Designing a nanobody against a DUF4186 protein

The target is a bacterial DUF4186 domain-containing protein, or possibly one domain of it. Its binding site is mostly helical and mixes hydrophobic and acidic side chains.

Target sequence: MNTFDPLFARLSRSPFRSRFRLGTKERQYCWDKGAEVIDQHAADFVAKRLAPAAPVNDGKQTPMRGHPVFIAQHATATCCRGCLAKWHNIAQGQPLSDEQQQYVVAVIHHWLVLQMNTP

Starting nanobody: QVQLQESGGGLVQPGGSLRLSCAASGFNFSRYEMSWVRQAPGEGREWVSSIEALQGRTYYADSVKGRFTIARDNVKNTLYLLMDSLKSDDTAVYYCARNDSFRRGRVISWGQGTQVTVSS

A model of the two together, with the target as the first chain:
């Protein structure tokens, strides 16, 4: 049993969260860069856009398209502080700790691996 | 600095057993598919076995299936290869390998290798 199995079971029951997919261009980008580079991008995005206690553009911290990480964030409800509170039990009002940031990156990574291993 | 350090090789008689270990450091071990790859004298490298990061599924080359077992310990950051019913054809340098999570089968880090010799 993977640590994230309960979370991903819950995400699969959400019509909105379960519809996100990597398209051909995003899959190619992940392939070209490899997981280590994409994880570094995810960590940077999370630190800059999501981690602050009162993020700029609250509720709109993550673009809807572009980088594969952004798609993963919407799919996993790691896209804004409200989503983190609702889906991940990470309270609003304080900066994300290093451990919380690592958790968010791990969730993003897990979704991307599932996508890259699906035909 | 990514490091993969193999140990546990040695000389063994046909039919014998060995357990290989690979101590991993410098990366988040639990996130990566890991593999064993071997190279016999004068031969190219031959994939032996892999273990997935997330679901822990295991895969084996036909030549070792039923005799070898791959395992991982994500707490100790260690990969294992349990080898039973060893044959002379298993004589090789065995390498621990880290695979890219998005590019299955692609090795992005190699260990130094440990010698396994099966001789009567």

Numbering runs sequentially along each chain, not by an antibody scheme. All structures and binding effects described here come from computational prediction, not laboratory measurement.

Initially, the binder's Arg31 (CDR1) and Arg98 (CDR3) form salt bridges with target Asp39 and Glu36, respectively. Binder Leu54 (CDR2) and Asp100, Phe102 and Arg103 (CDR3) supply the other main contacts. Each design makes substitutions in the running best nanobody, beginning with this one.

What do F102G and R104L do in CDR3?

Result: They are predicted to diminish binding greatly. Phe102 had nestled among target residues including Ile38, Leu112, Val113 and Met116, while Arg104 only grazed target Asn117. No reliable pose emerges, plausibly because glycine leaves that hydrophobic patch uncovered.

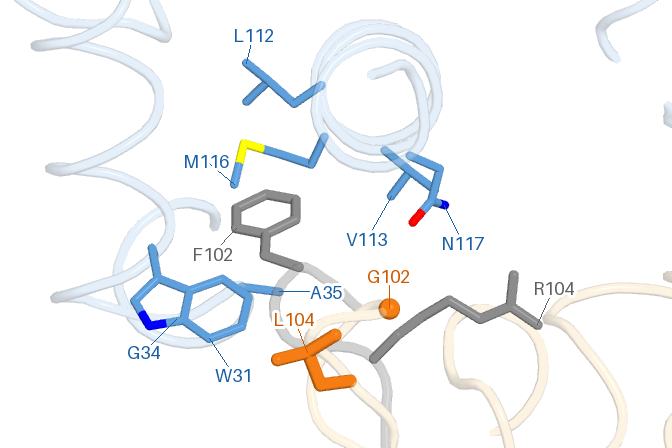
F102G and R104L overlaid on the earlier pose, with old side chains gray, new ones orange and target residues, including Leu112, Met116 and Asn117, blue. Each close-up shows one of several predicted models, with close polar atoms joined by dashes; the text follows the consensus of the predictions, so the two can differ.

How does R31K fare with D100Q?

Result: The modelled interaction gets much weaker, with no dependable pose. Lysine may reproduce the bridge to target Asp39 poorly, or glutamine may lose Asp100's hydrogen bond to the target's Ala35 backbone.

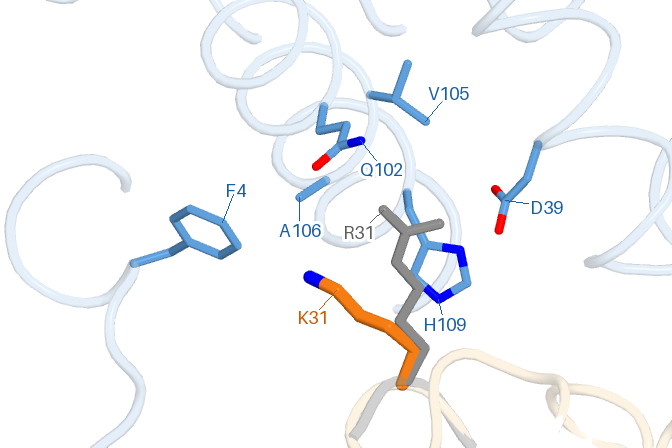
R31K overlaid on the earlier pose, near target Asp39 and His109.

What about Q55L in CDR2?

Result: Predicted binding is essentially unchanged. Neither glutamine nor leucine touches the target consistently, and Gln55 stays.

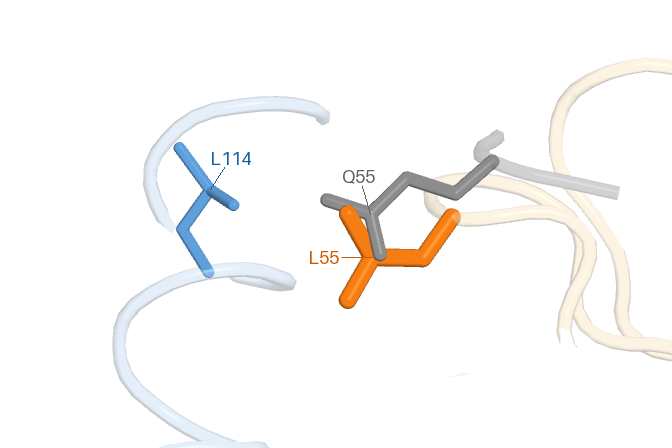
Q55L beside target Leu114.

What happens with F102L and R104A?

Result: The pair is predicted to diminish binding sharply, leaving the pose uncertain. Leucine offers the target's hydrophobic patch less surface, and alanine removes a positive charge; either could matter.

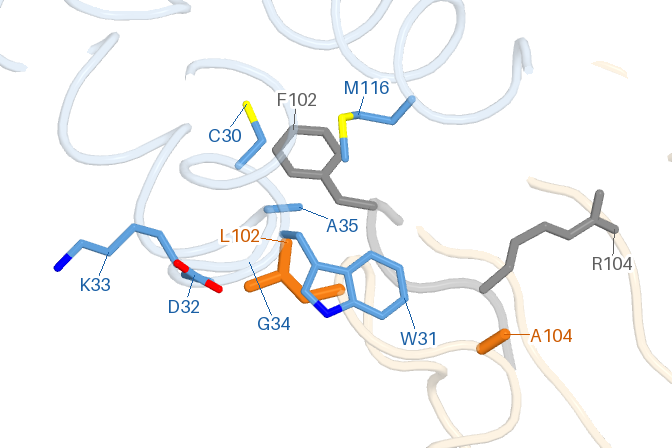
F102L and R104A overlaid on the earlier pose, near target Cys30, Trp31 and Met116.

And two lysines, R98K and S101K?

Result: The modelled interaction becomes far weaker, and no clear pose forms. Lys98 may bridge to target Glu36 less well, while Lys101 may crowd target Ala35, His109 and Val113, which serine only brushed.

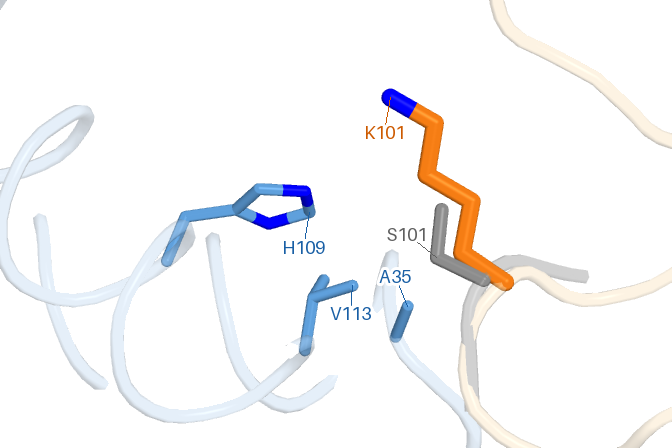
S101K near target Ala35, His109 and Val113.

What follows from Y32L with D100N?

Result: These substitutions are predicted to diminish binding. Tyr32 in CDR1 had skimmed target Glu36 and Asp39. Asparagine keeps Asp100's size but lacks the charge that may strengthen its bond to the target's Ala35 backbone, though the pose is too uncertain to tell.

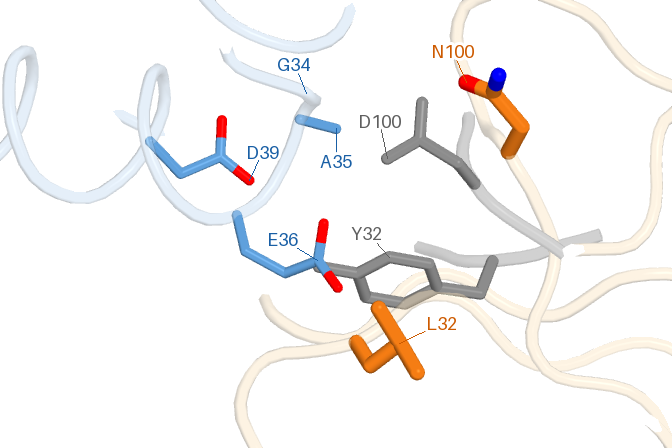
Y32L and D100N near target Ala35, Glu36 and Asp39.

What does L54V do?

Result: It is predicted to boost binding, and this design becomes the running best. Valine keeps the backbone hydrogen bond to target Asn2 and the packing against target His110 and Val113. Both it and binder Gln55 now reach target Leu114, suggesting that the shorter side chain lets CDR2 settle closer.

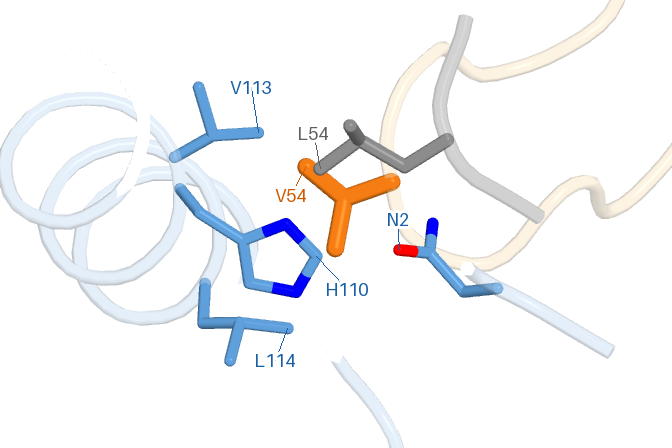
L54V among target Asn2, His110, Val113 and Leu114.

How do A53H and F102I compare?

Result: The modelled interaction gets weaker. His53 in CDR2 gains target Val113, but Ile102 loses target Gly34, Leu112 and Val113, and CDR2 releases target Leu114. These losses apparently outweigh the gains, including a hydrogen bond from binder Ser101 to target His109.

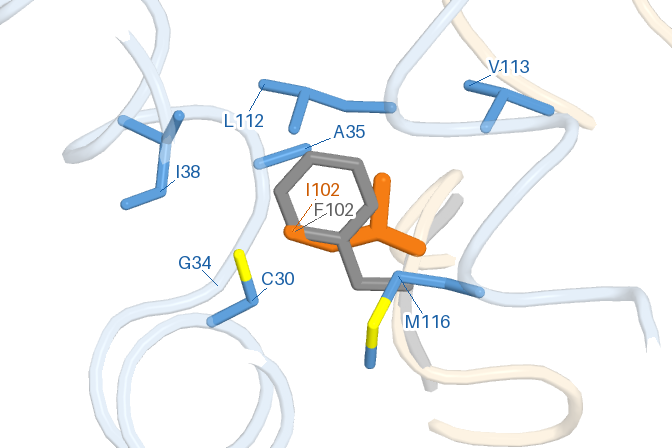
F102I near target Ile38, Leu112, Val113 and Met116.

What if Y32H accompanies R104L?

Result: Together they are predicted to diminish binding. The nanobody adopts a different pose, with His32 against target Asn117, whereas Tyr32 lay against target Glu36. Leu104 finds no lasting contact.

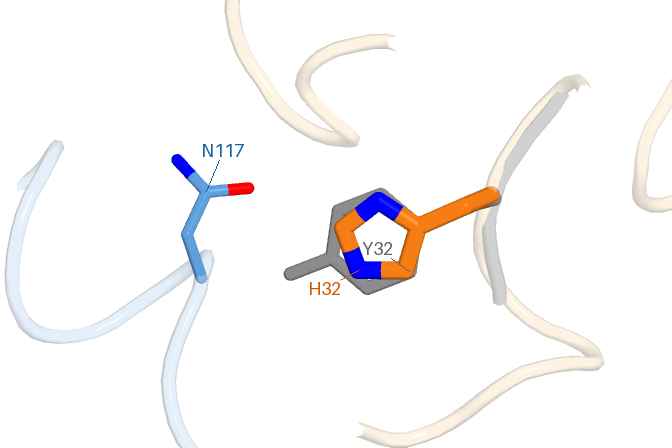
Y32H near target Asn117, with the old binder overlaid on the new pose.

What comes of R31F with S101P?

Result: The modelled interaction gets much stronger, and both substitutions enter the running best. Phe31 trades the salt bridge for packing across target Asp39, Val105, Ala106 and His109. Pro101 rests on target Ala35 and His109, and its backbone hydrogen-bonds to target Asn117. CDR3 gains further backbone bonds, although Val54 loses its hold. Aromatic coverage and a stiffer loop may both contribute.

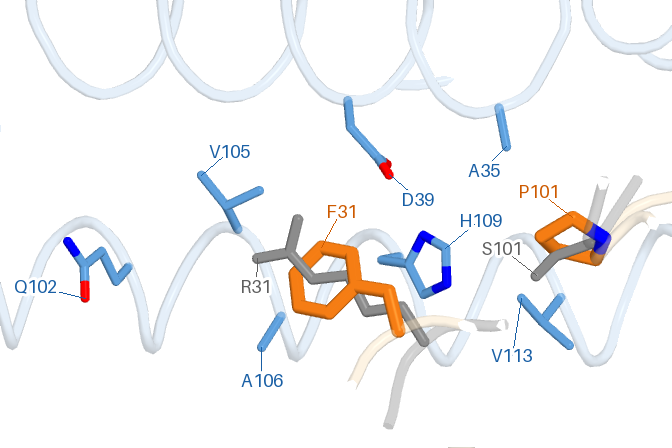
R31F and S101P near target Ala35, Asp39, Ala106 and His109.

How does F102L behave alongside I108L?

Result: Predicted binding holds about level, so neither is kept. Leu102 still covers the target's hydrophobic patch, and binder position 108 makes no stable contact. The pose shifts, restoring Val54's contacts but costing Pro101 its hold on target His109 and Asn117, perhaps an even trade.

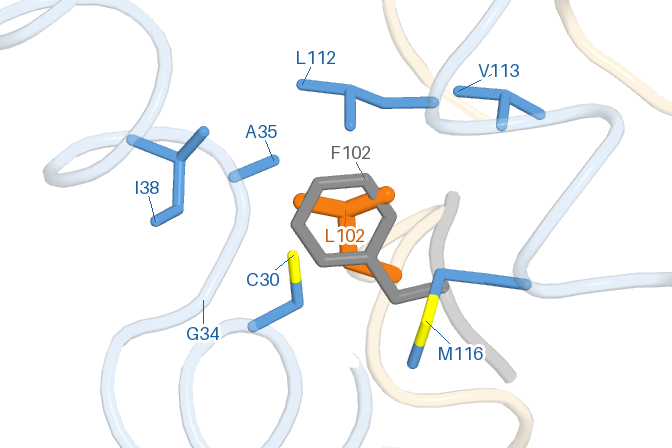
F102L among target Ile38, Leu112, Val113 and Met116.

What about F27H with the reversal V54L?

Result: The modelled interaction hardly changes, and the running best stands. His27 in CDR1 gives up only a glancing contact with target Glu36, while Leu54 meets target Phe4. Binder Tyr32 gains a hydrogen bond to target Asp39 as Arg104 loses one to target Asn117.

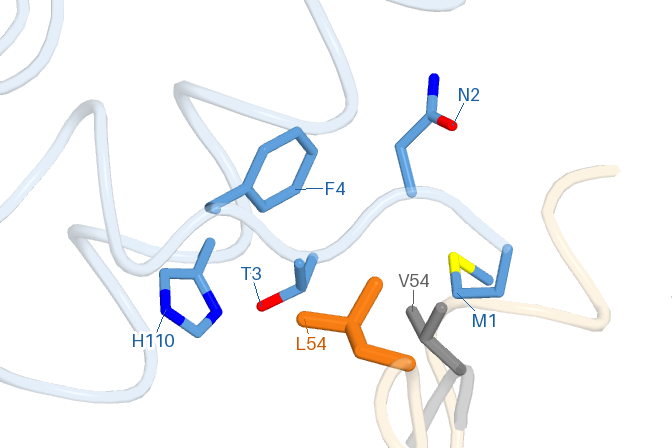
V54L near target Asn2, Thr3 and Phe4.

What do Y32H and F102R do together?

Result: They are predicted to diminish binding severely, with no trustworthy pose. Tyr32 touched the target only lightly, so the likelier cause is arginine's charge in the hydrophobic patch, although neither substitution is tested alone.

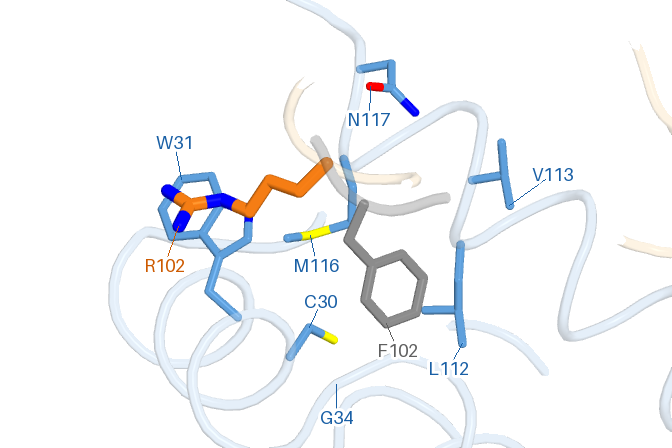
F102R overlaid on the earlier pose, near target Leu112, Val113 and Met116.

And F102L paired with E33D?

Result: This combination is predicted to boost binding and becomes the running best. Leu102 sits against target Ala35, Ile38, Leu112, Val113 and Met116, while Asp33 in CDR1, like the glutamate before it, has no regular partner. In the shifted pose, binder Tyr32 meets target Ala35 and Glu36, and Val54 regains its bond to target Asn2, but CDR3 loses its bonds to target Asn117. The contacts do not clearly explain why this pairing outperforms F102L with I108L.

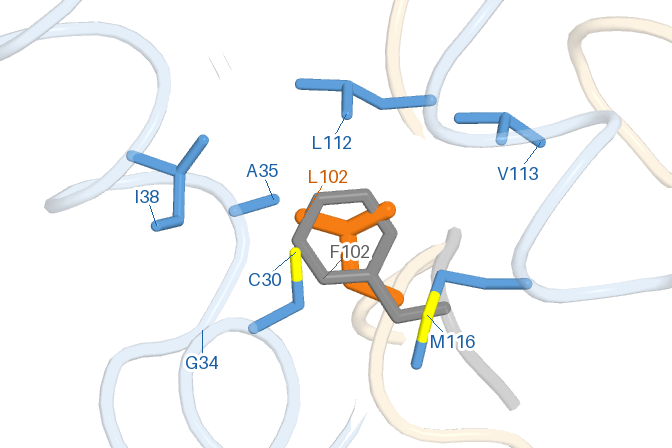
F102L beside target Ala35, Ile38, Leu112 and Met116.

What does the charge reversal R103E do?

Result: The modelled interaction gets far weaker. Glutamate keeps contact with target Trp31 but not Gly34, and CDR2 loses hydrogen bonds to target Asn2 and Asn117. Repulsion from the target's nearby Asp32 and Glu36 is a plausible cause.

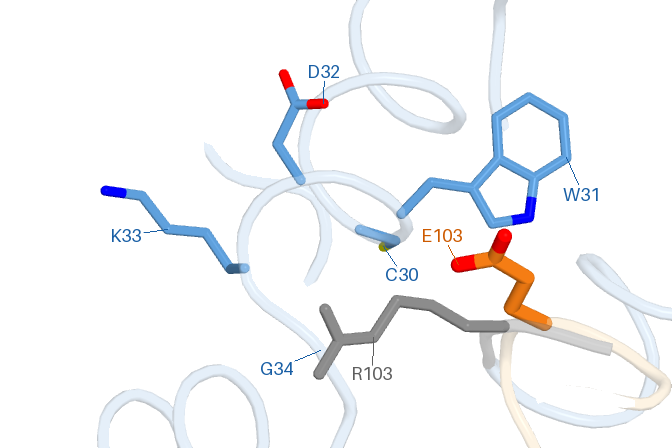
R103E near target Trp31, Asp32 and Gly34.

How do Q55K and D100M fare?

Result: They are predicted to diminish binding markedly, and no pose is convincing. Gln55 had hydrogen-bonded to target Asn117, and Asp100 to the target's Ala35 backbone. Neither lysine nor methionine offers a side-chain oxygen, which may cost those bonds.

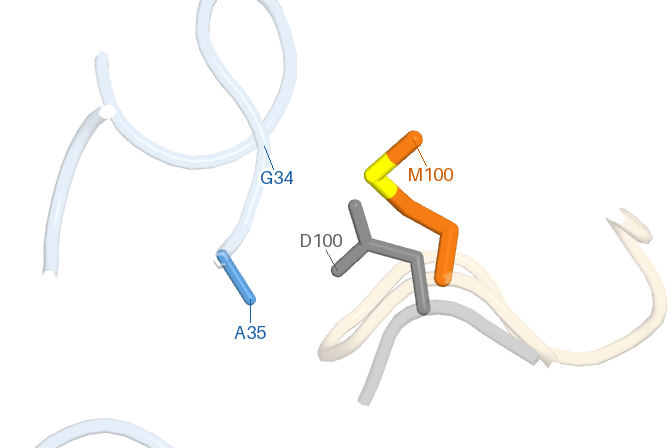
D100M overlaid on the earlier pose, beside target Gly34 and Ala35.

What happens with P101L alone?

Result: The modelled interaction is much weaker, without a settled pose. Proline had fitted against target Ala35 and Val113. Leucine may be too bulky there, and it also frees the backbone that proline restrained.

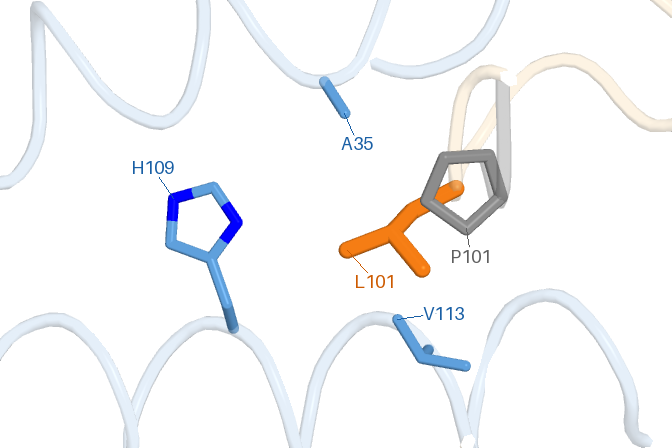
P101L near target Ala35, His109 and Val113.

What about F31R with Q55G?

Result: The pair is predicted to diminish binding. Arg31 restores the salt bridge to target Asp39 but loses target Ala106. Gly55 gives up target Leu114 and Asn117, and Val54's bond to target Asn2 disappears. The recovered charge pair seems insufficient compensation.

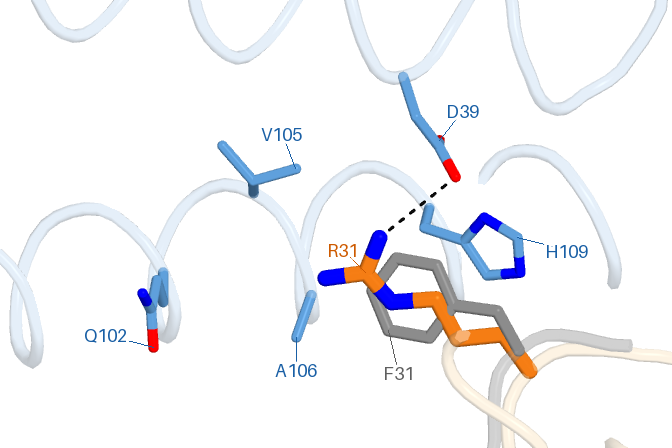
F31R near target Asp39, Ala106 and His109.

The best design overall carries R31F, E33D, L54V, S101P and F102L. Its modelled interaction is much stronger than the starting nanobody's, and its interface is predicted with confidence.

Final sequence: QVQLQESGGGLVQPGGSLRLSCAASGFNFSFYDMSWVRQAPGEGREWVSSIEAVQGRTYYADSVKGRFTIARDNVKNTLYLLMDSLKSDDTAVYYCARNDPLRRGRVISWGQGTQVTVSS

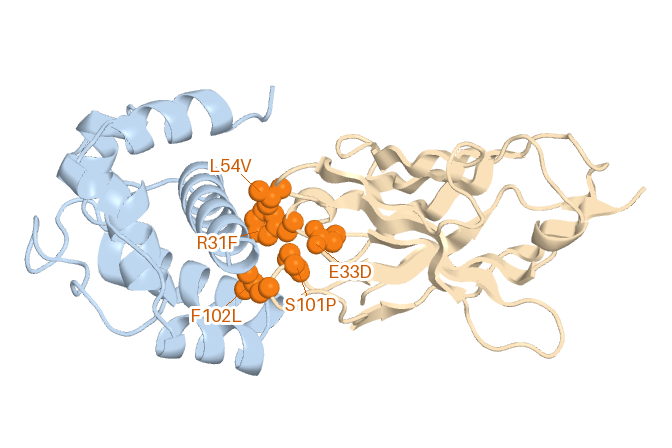
The final complex, with the target pale blue, the binder pale orange and side chains that differ from the start as orange spheres.

What does this target want from a binder? The predictions favor leucine or phenylalanine at binder position 102, covering the patch around target Ile38, Leu112 and Met116, with a compact, rigid Pro101 beside it. They also favor an aromatic Phe31 against target Ala106 and His109, and a hydrophobic residue at binder position 54, where valine's advantage over leucine depends on context. Around these, the best design keeps Tyr32 for packing, Gln55 and Asp100 for hydrogen bonds, Arg98 opposite target Glu36 and Arg103 against target Trp31.

The predictions argue most directly against glutamate at binder position 103 and leucine at 101. Glycine, isoleucine or arginine at 102, lysine at 101, and replacements of Tyr32, Arg98, Asp100 or Arg104 also look unfavorable, though that evidence comes only from paired substitutions.